Client: The site has a tryptophan, the only one in the target, on a helix beside a run of hydrophobic strand residues. The target is an ACT domain-containing protein from Methanobacteriaceae, and the design is a 74-residue minibinder.

Target sequence: MKISQLSIFLENKEGRLWNALDALANGGINIRALSLADTSDFGILRIIVHDPEKAKKILEENDFIVKIIDVVGVELDDTPGGLANVLKLLNENNINLEYIYAFTHEKTEKAILLLQSKDLDILINVLENNNVNIVPSKEVYNL

Starting binder: RALLTRERAAEFLREVAEYARAQGYELEYVRVWRLRNVLIDGGRRDVVAITLRYRRRDGDDDDDFYVPPTIDLN

A model of the two together, with the target as the first chain:
Amino acid sequence: MKISQLSIFLENKEGRLWNALDALANGGINIRALSLADTSDFGILRIIVHDPEKAKKILEENDFIVKIIDVVGVELDDTPGGLANVLKLLNENNINLEYIYAFTHEKTEKAILLLQSKDLDILINVLENNNVNIVPSKEVYNL
Amino acid sequence: RALLTRERAAEFLREVAEYARAQGYELEYVRVWRLRNVLIDGGRRDVVAITLRYRRRDGDDDDDFYVPPTIDLN
């Protein structure tokens, strides 16, 4: 039910970003989803990959600070307003999101929304109780 | 494909903006990243990533929204 995401902390954002992406590519790490966050002090590269532990090892060998963090994936309908409906549901159930990003499911071609909140178990319960399609981690990793 | 189409990305951006505004967030900045030679979907691709940072009006910091990367427009 939870997907492993890498968070890579980038002190010198643009040069280090290039180095991180290059190290992953040279190590054969295929990226499924990518998000860039930019704080006042540093950048955060967030990625979904097939083998998080291998990717973490490659990045750490290249002197990056890397954390593996759980997120929840939700498959959206292909109709306009699918995202808004999920977000409305979360607001009505007092779920505060820390961040969201998305990518396209290779097989269904539907968007997959990646969600982070402080309590993922509460998030999962709300989604399940409202018949929202949570993507199993196997589907994300099997490419 | 793991990358969003232009149309899906535009829809996503609009819906996130409406949600953020309804929740009392204000858009602080937008940054466009052009990333070259990224290994994604089994190939080396040029991609565009768009970062939107929203901040609550009541002074909470470090509340980030990220908008997903889009397919390279070249």
């Amino acid at each position: 039910m939870k997907i492993s995401q890498l968070s890579i902390f980038l002190e010198n954002k643009e040069g280090r970003l290039w180095n991180a992406l290059d190290a992953l590519a040279n190590g054969g790490i295929n990226i499924r989803a990518l998000s860039l966050a930019d704080t006042s002090d540093f950048g955060i590269l967030r990625i979904i990959v097939h083998d998080p532990e291998k990717a973490k090892k490659i990045l750490e060998e290249n002197d990056f600070i890397v954390k593996i963090i759980d997120v929840v994936g939700v498959e959206l309908d292909d109709t306009p307003g699918g995202l808004a409906n999920v977000l409305k549901l979360l607001n009505e159930n007092n779920i505060n999101l820390e961040y969201i990003y998305a990518f396209t499911h290779e097989k269904t071609e539907k968007a997959i929304l990646l969600l982070q909140s402080k309590d993922l178990d509460i998030l999962i319960n709300v989604l399940e109780n409202n018949n929202v399609n949570i993507v199993p981690s196997k589907e994300v990793y099997n490419l | 494909r793991a990358l969003l189409t232009r149309e899906r990305a535009a829809e996503f951006l609009r819906e996130v903006a409406e949600y953020a505004r309804a929740q009392g967030y204000e858009l602080e900045y937008v940054r466009v990243w052009r990333l070259r030679n990224v290994l994604i979907d089994g190939g080396r691709r040029d991609v565009v990533a768009i970062t939107l940072r929203y901040r609550r009006r009541d002074g909470d910091d470090d509340d980030d929204f990220y908008v997903p990367p889009t397919i390279d427009l070249n």

Consultant: Every structure and outcome here is a computational prediction, and none comes from an assay. Each variant is made from the best design so far and compared with it.

Client: What does L39A do in the binder's second strand?

Consultant: It ranks about level with the start and is not kept. Leucine lies against target A25, G28, I29 and N30, while alanine reaches only A25. The backbone hydrogen bond with target I31 survives, which may explain why the smaller side chain is tolerated.

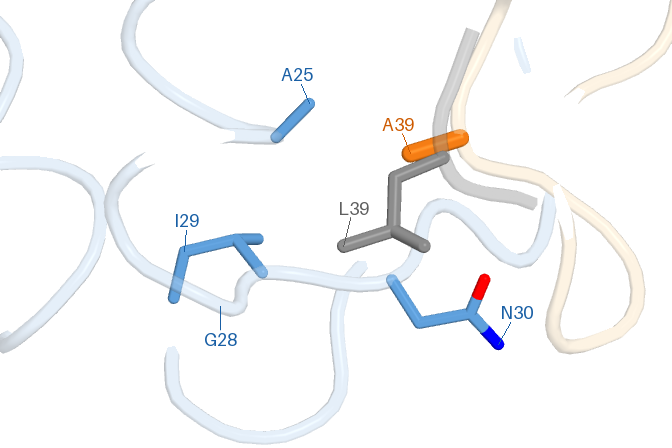
L39A beside target A25, G28, I29 and N30, with the old side chain gray, the new one orange and target residues blue. Dashes in these pictures mark polar contacts in a single prediction; the text counts only contacts that most of the models share.

Client: And R36P+I40L, in a loop and the second strand?

Consultant: The pair ranks lower. Proline still meets target W18, the tryptophan, and leucine still meets target I31. Nearby, binder L35 loses target L36, and binder D41 approaches the like charge of target E106. Those shifts may contribute, but neither mutation can be singled out.

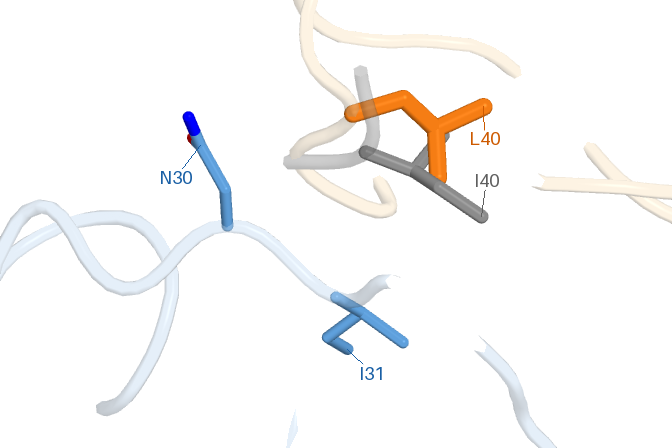
I40L with target N30 and I31.

Client: What about Y66S+P68V, in the fifth strand and the loop after it?

Consultant: The calculation has no real preference, so the start stays. Both positions go from glancing contact to backbone hydrogen bonds with target I100, and valine rests on target S35 and L36. Binder Q23 loses its packing against target N91. Added contacts evidently need not improve a design.

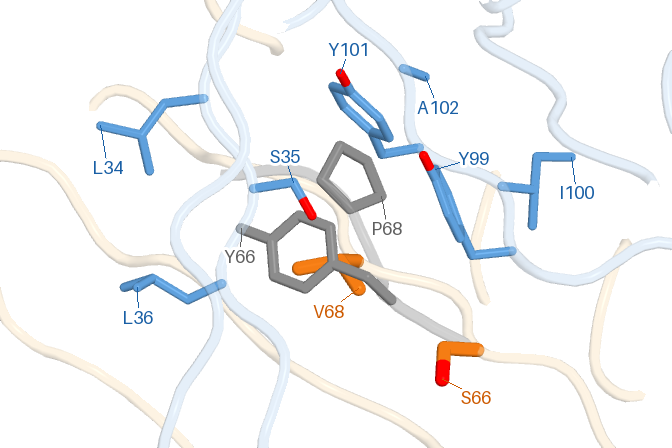
Y66S+P68V with target S35, L36, I100 and Y101.

Client: How does R53Y fare in the fourth strand?

Consultant: It is disfavored by the calculation. Arginine only grazes target D38, T39 and S40, yet with tyrosine the binder cannot be placed reliably. Such light contacts do not explain the drop.

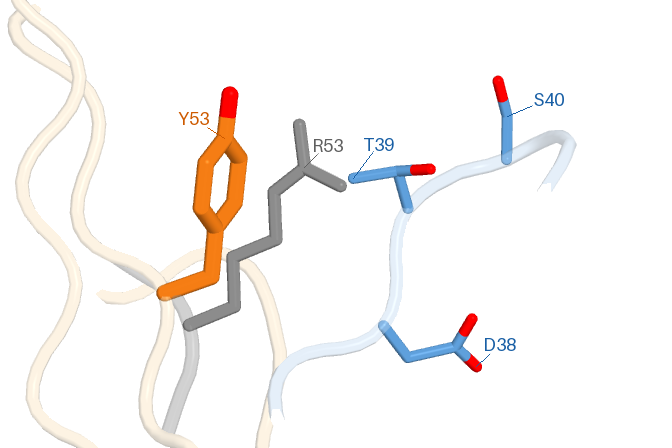
R53Y near target D38, T39 and S40.

Client: What happens with E15V in the binder's helix?

Consultant: The ranking hardly moves, and the mutation is left out. Glutamate hydrogen-bonds to the backbone of target L83 and A84, whereas valine packs against those residues. Nonpolar contact may roughly make up for the lost bonds.

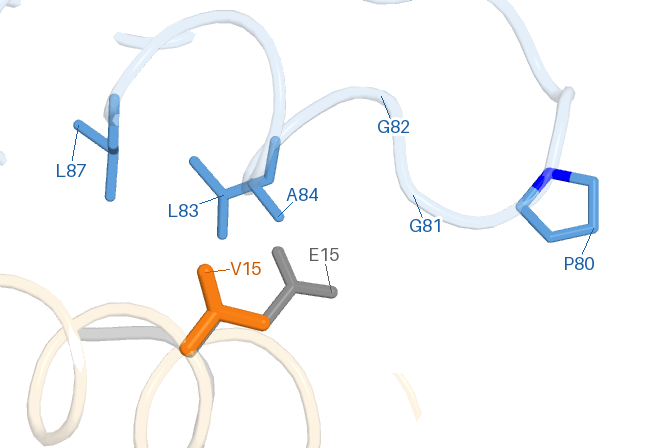
E15V with target G81, L83 and A84.

Client: And its neighbor, V16A?

Consultant: It comes out about even and is not adopted. Valine sits against target I100, while alanine only brushes that residue, L83 and L87. Bulk here seems dispensable in the starting design.

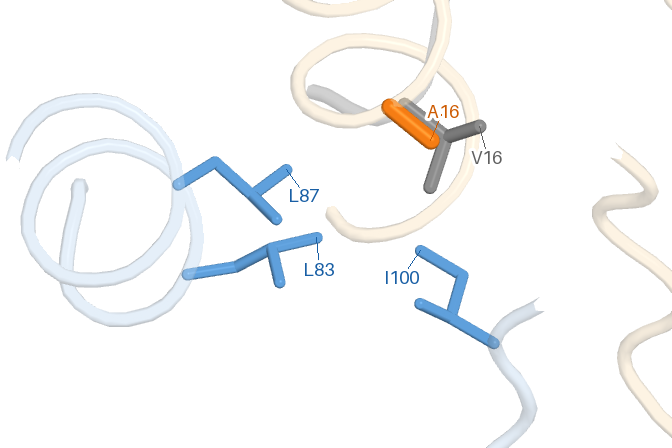
V16A with target L83, L87 and I100.

Client: What about F12G+E15R, on the same helix?

Consultant: That variant comes out behind, with no dependable binding arrangement. Binder F12 normally fills a hydrophobic patch of target L83, I100, Y101, A102 and L113. Glycine removes the ring and tends to destabilize helices, while arginine replaces the glutamate that bonds to the target's backbone. Either could be responsible.

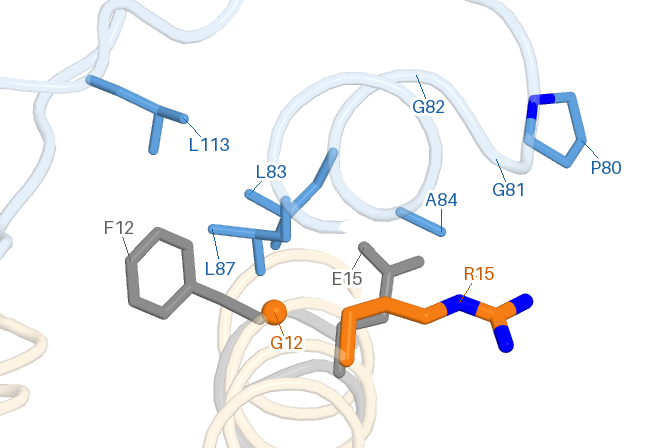
F12G+E15R with target G81, L83, A84 and L113.

Client: How does L35V+R36P+I40L do?

Consultant: It ranks higher and becomes the best design so far. In the first strand, binder L35 touches target L17, L21, L34 and L36, while valine keeps only L34. Proline covers target L17 as well as W18, and binder N37 now packs against W18 and bonds to its backbone. Binder L40 makes only faint contact with target N30 and I31.

Because R36P+I40L ranks lower without it, L35V makes the difference in this combination. Perhaps the shorter side chain lets the proline loop settle against the target's helix.

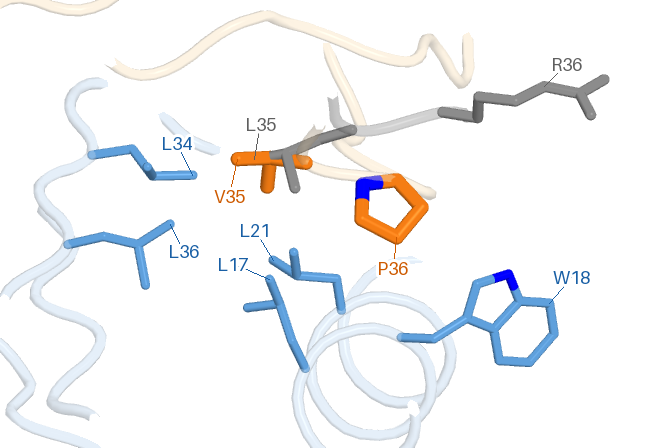
L35V+R36P with target L17, W18, L21, L34 and L36.

Client: From there, what does P36I+R53E+D62E give?

Consultant: It ranks far lower, and its placement is uncertain. It removes the proline from target L17 and W18 and puts an acid where binder R53 skims target D38. Binder D62, in a loop, has no stable contact to lose. Altered loop shape and charge repulsion are both plausible causes.

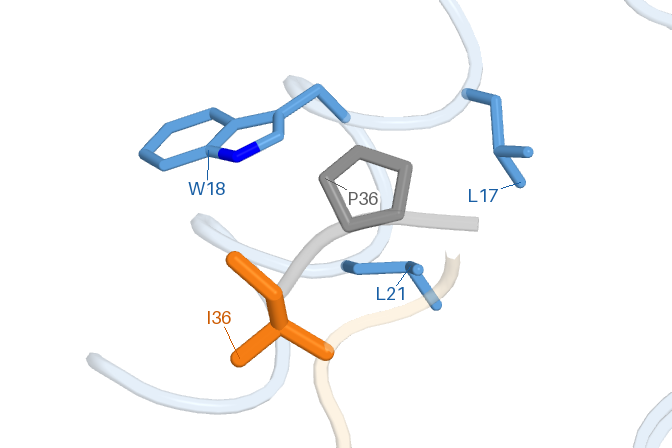
P36I with target L17, W18 and L21.

Client: And V38M+L39H+R44F, in the second and third strands?

Consultant: The calculation strongly disfavors it and finds no reliable pose. Beforehand, binder V38 contacts target I31, binder L39 pairs with that residue's backbone, and binder R44 forms a salt bridge with target D22 and a hydrogen bond with target N26. Phenylalanine can make neither of arginine's bonds, though its effect cannot be separated from the others.

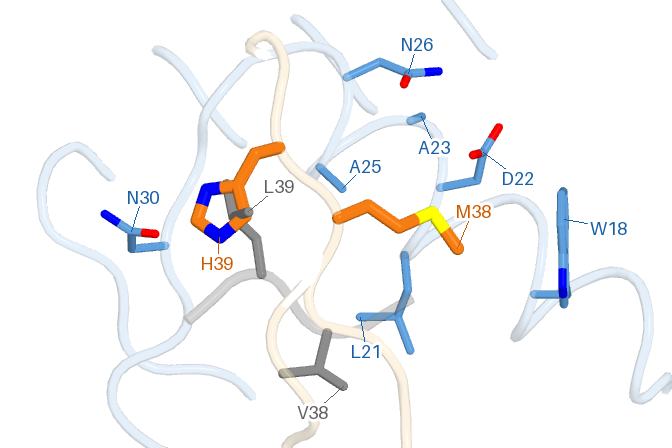
V38M+L39H, laid onto the earlier design's pose, with target L21, D22, A25, N26 and N30.

Client: What does P68N do in the loop after the fifth strand?

Consultant: It comes out ahead in the prediction and is carried forward. Proline scarcely reaches target L34. Asparagine packs against target S35, bonds to the backbone of target L36 and makes a backbone hydrogen bond with target I100. Replacing proline frees a backbone NH, but Y66S+P68V also gains the I100 pairing without advancing. Asparagine's bond to L36 may therefore matter, although the backgrounds differ.

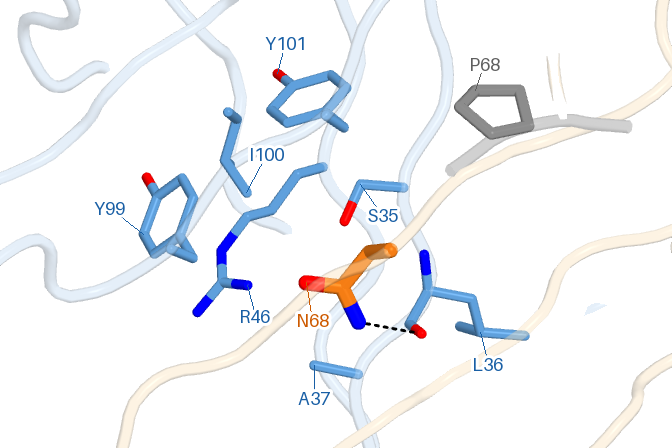
P68N, with the old binder laid onto the new pose, near target S35, L36 and I100.

Client: What about A2L+R8E, in the opening loop and the helix?

Consultant: It is inferior by the score. Leucine keeps the backbone pairing with target T104 but loses alanine's contact with target R32. Glutamate still bonds to T104 but lacks arginine's bond to the backbone of target E109. Either loss could account for the result.

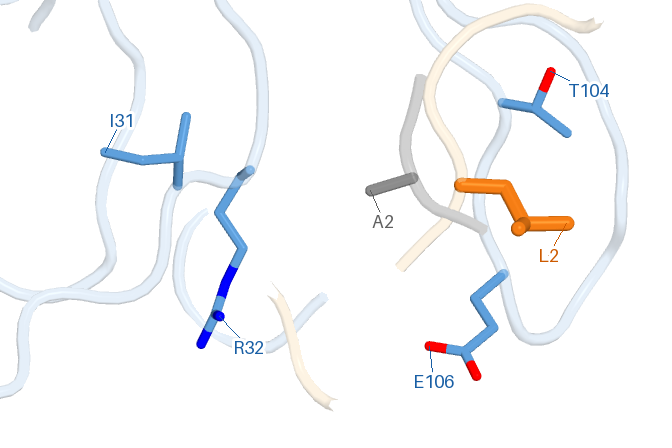
A2L with target R32, T104 and E106.

Client: And A2F+E15I+D64L, which reaches into the fifth strand too?

Consultant: It falls far behind, and the binder shifts. Position 2 leaves target R32 and T104, position 15 moves from target L83 and A84 to L17 and W18, and position 64 drifts from target L97 and E98 toward I31 and R32. The added hydrophobic side chains may encourage a competing arrangement.

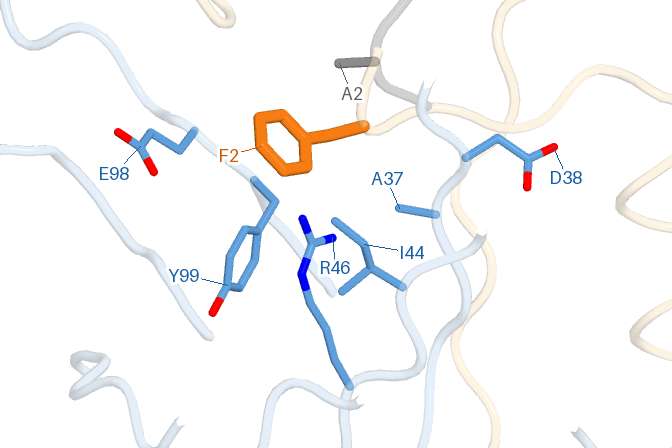
A2F, with the old binder laid onto the new pose, near target A37, R46, E98 and Y99.

Client: How does Y29W+P36V fare?

Consultant: It ranks much lower. In the first strand, tyrosine's hydrogen bond to target D38 gives way to simple packing by tryptophan. Valine keeps target W18 but loses L17, and binder N37 and V38 both come off target L21. The cost could lie in either region.

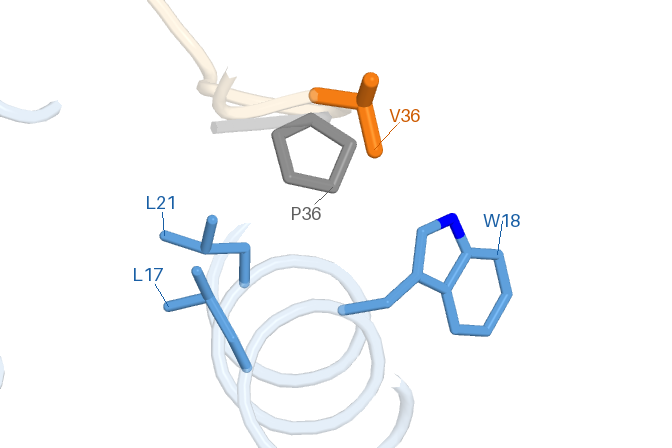
P36V with target L17, W18 and L21.

Client: What about D64V alone?

Consultant: It is heavily disfavored. Aspartate lies at the fringe of target L97 and E98, whereas valine ends up loosely near target I31, R32 and E106 in a different pose. The local contacts do not reveal why the binder moves.

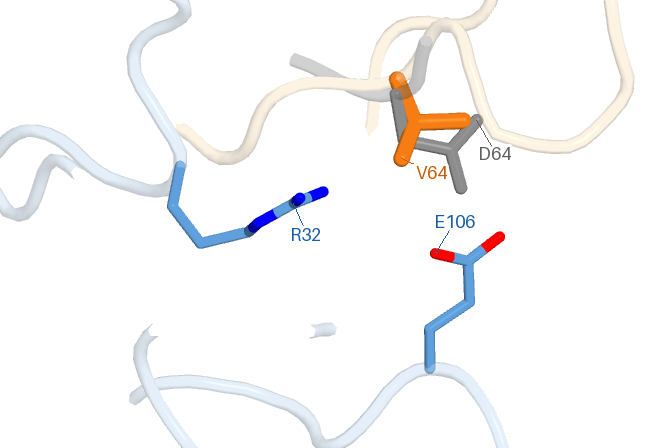
D64V, with the old binder laid onto the new pose, near target R32 and E106.

Client: And V16L+L40F+F65N?

Consultant: That set is far inferior by the score. Binder positions 16 and 40 remain marginal contacts. In the fifth strand, phenylalanine lies against target L97 and I100, and asparagine gives up that packing. Binder F12 also loses target Y101. Reduced hydrophobic cover is a reasonable explanation, but F65N is not isolated.

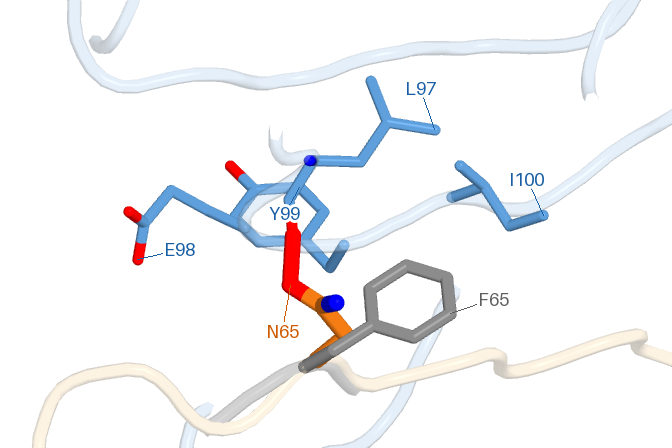
F65N with target L97, E98, Y99 and I100.

Client: What does D64V+T70A do?

Consultant: It is favored by the calculation, and both mutations join the best design so far. Valine stays lightly beside target L97 and E98, like the aspartate. In the binder's terminal loop, alanine keeps threonine's packing against target L34 but drops its hydrogen bond to that backbone. Since D64V alone ranks far lower, T70A changes the outcome here, for reasons the contacts do not show.

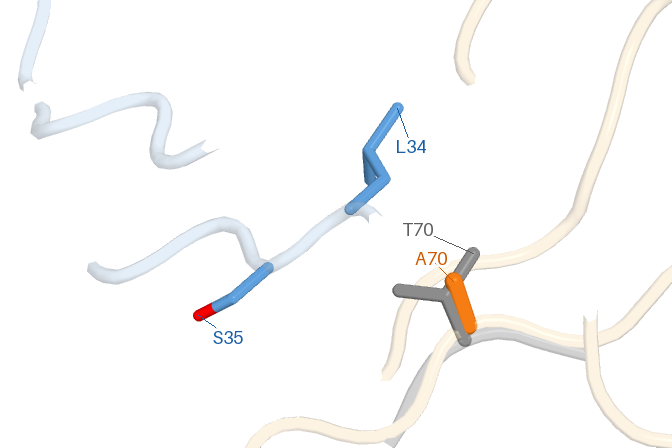
T70A with target L34 and S35.

Client: How about A2N+D41G+F65L?

Consultant: It comes out behind. Asparagine preserves the contacts with target R32 and T104, and position 65 trades target I100 for L97. Glycine removes a like charge near target E106, but may also make the binder's loop too flexible.

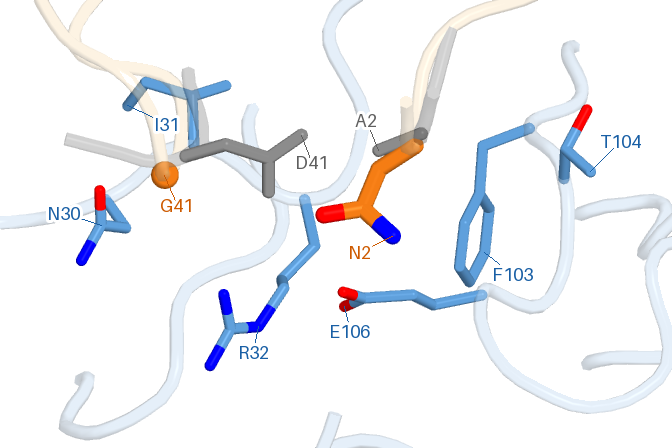
A2N+D41G with target N30, R32, T104 and E106.

Client: And F65L by itself?

Consultant: It is essentially tied and is not kept. Leucine again contacts target L97 in place of I100, so another hydrophobic side chain can serve. That suggests the preceding drop involves A2N, D41G or the combination.

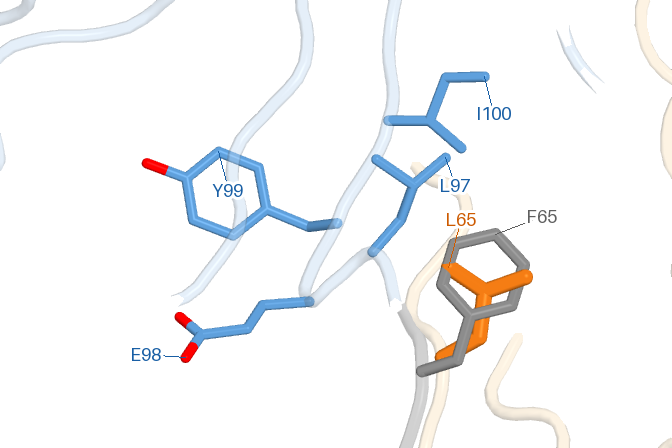
F65L with target L97, E98, Y99 and I100.

Client: Which design is best overall?

Consultant: The one carrying L35V+R36P+I40L+D64V+P68N+T70A. It ranks far higher than the start, and its interface is predicted with confidence.

Final binder: RALLTRERAAEFLREVAEYARAQGYELEYVRVWRVPNVLLDGGRRDVVAITLRYRRRDGDDDDVFYVNPAIDLN

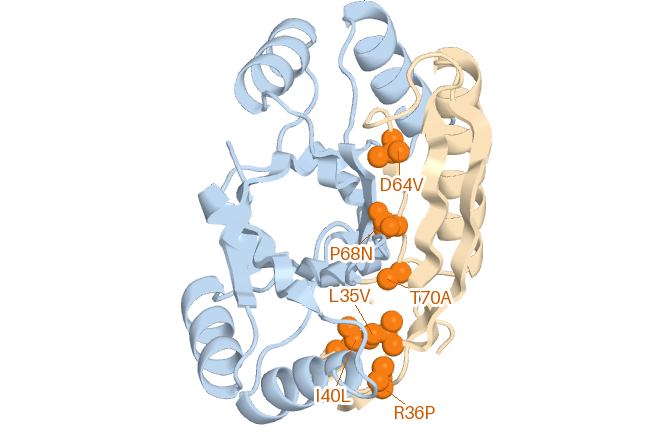
The final complex, with the target pale blue, the binder pale orange and side chains that differ from the start as orange spheres.

Client: So what does this target want from a binder?

Consultant: The predictions favor compact nonpolar residues against target L17, W18 and L21, with valine at binder position 35 accompanying proline at 36. They also favor asparagine at binder 68, bonding to the backbones of target L36 and I100. Valine at binder 64 is favored only together with alanine at 70.

The best model keeps an aromatic ring at binder 12 in the patch around target L83 and I100, and a hydrophobic residue at binder 65. It also keeps polar partners: binder R8 for target T104 and E109, binder Y29 for target D38, and binder R44 for target D22 and N26. Support for these comes mostly from combined mutations, so it is less certain.

Binder positions 15, 16 and 39 each tolerate a smaller nonpolar side chain in the starting design. The predictions argue against tyrosine at binder 53, and against combinations that strip the hydrophobic contacts, replace the loop proline at 36 or swap those polar partners for bulky rings.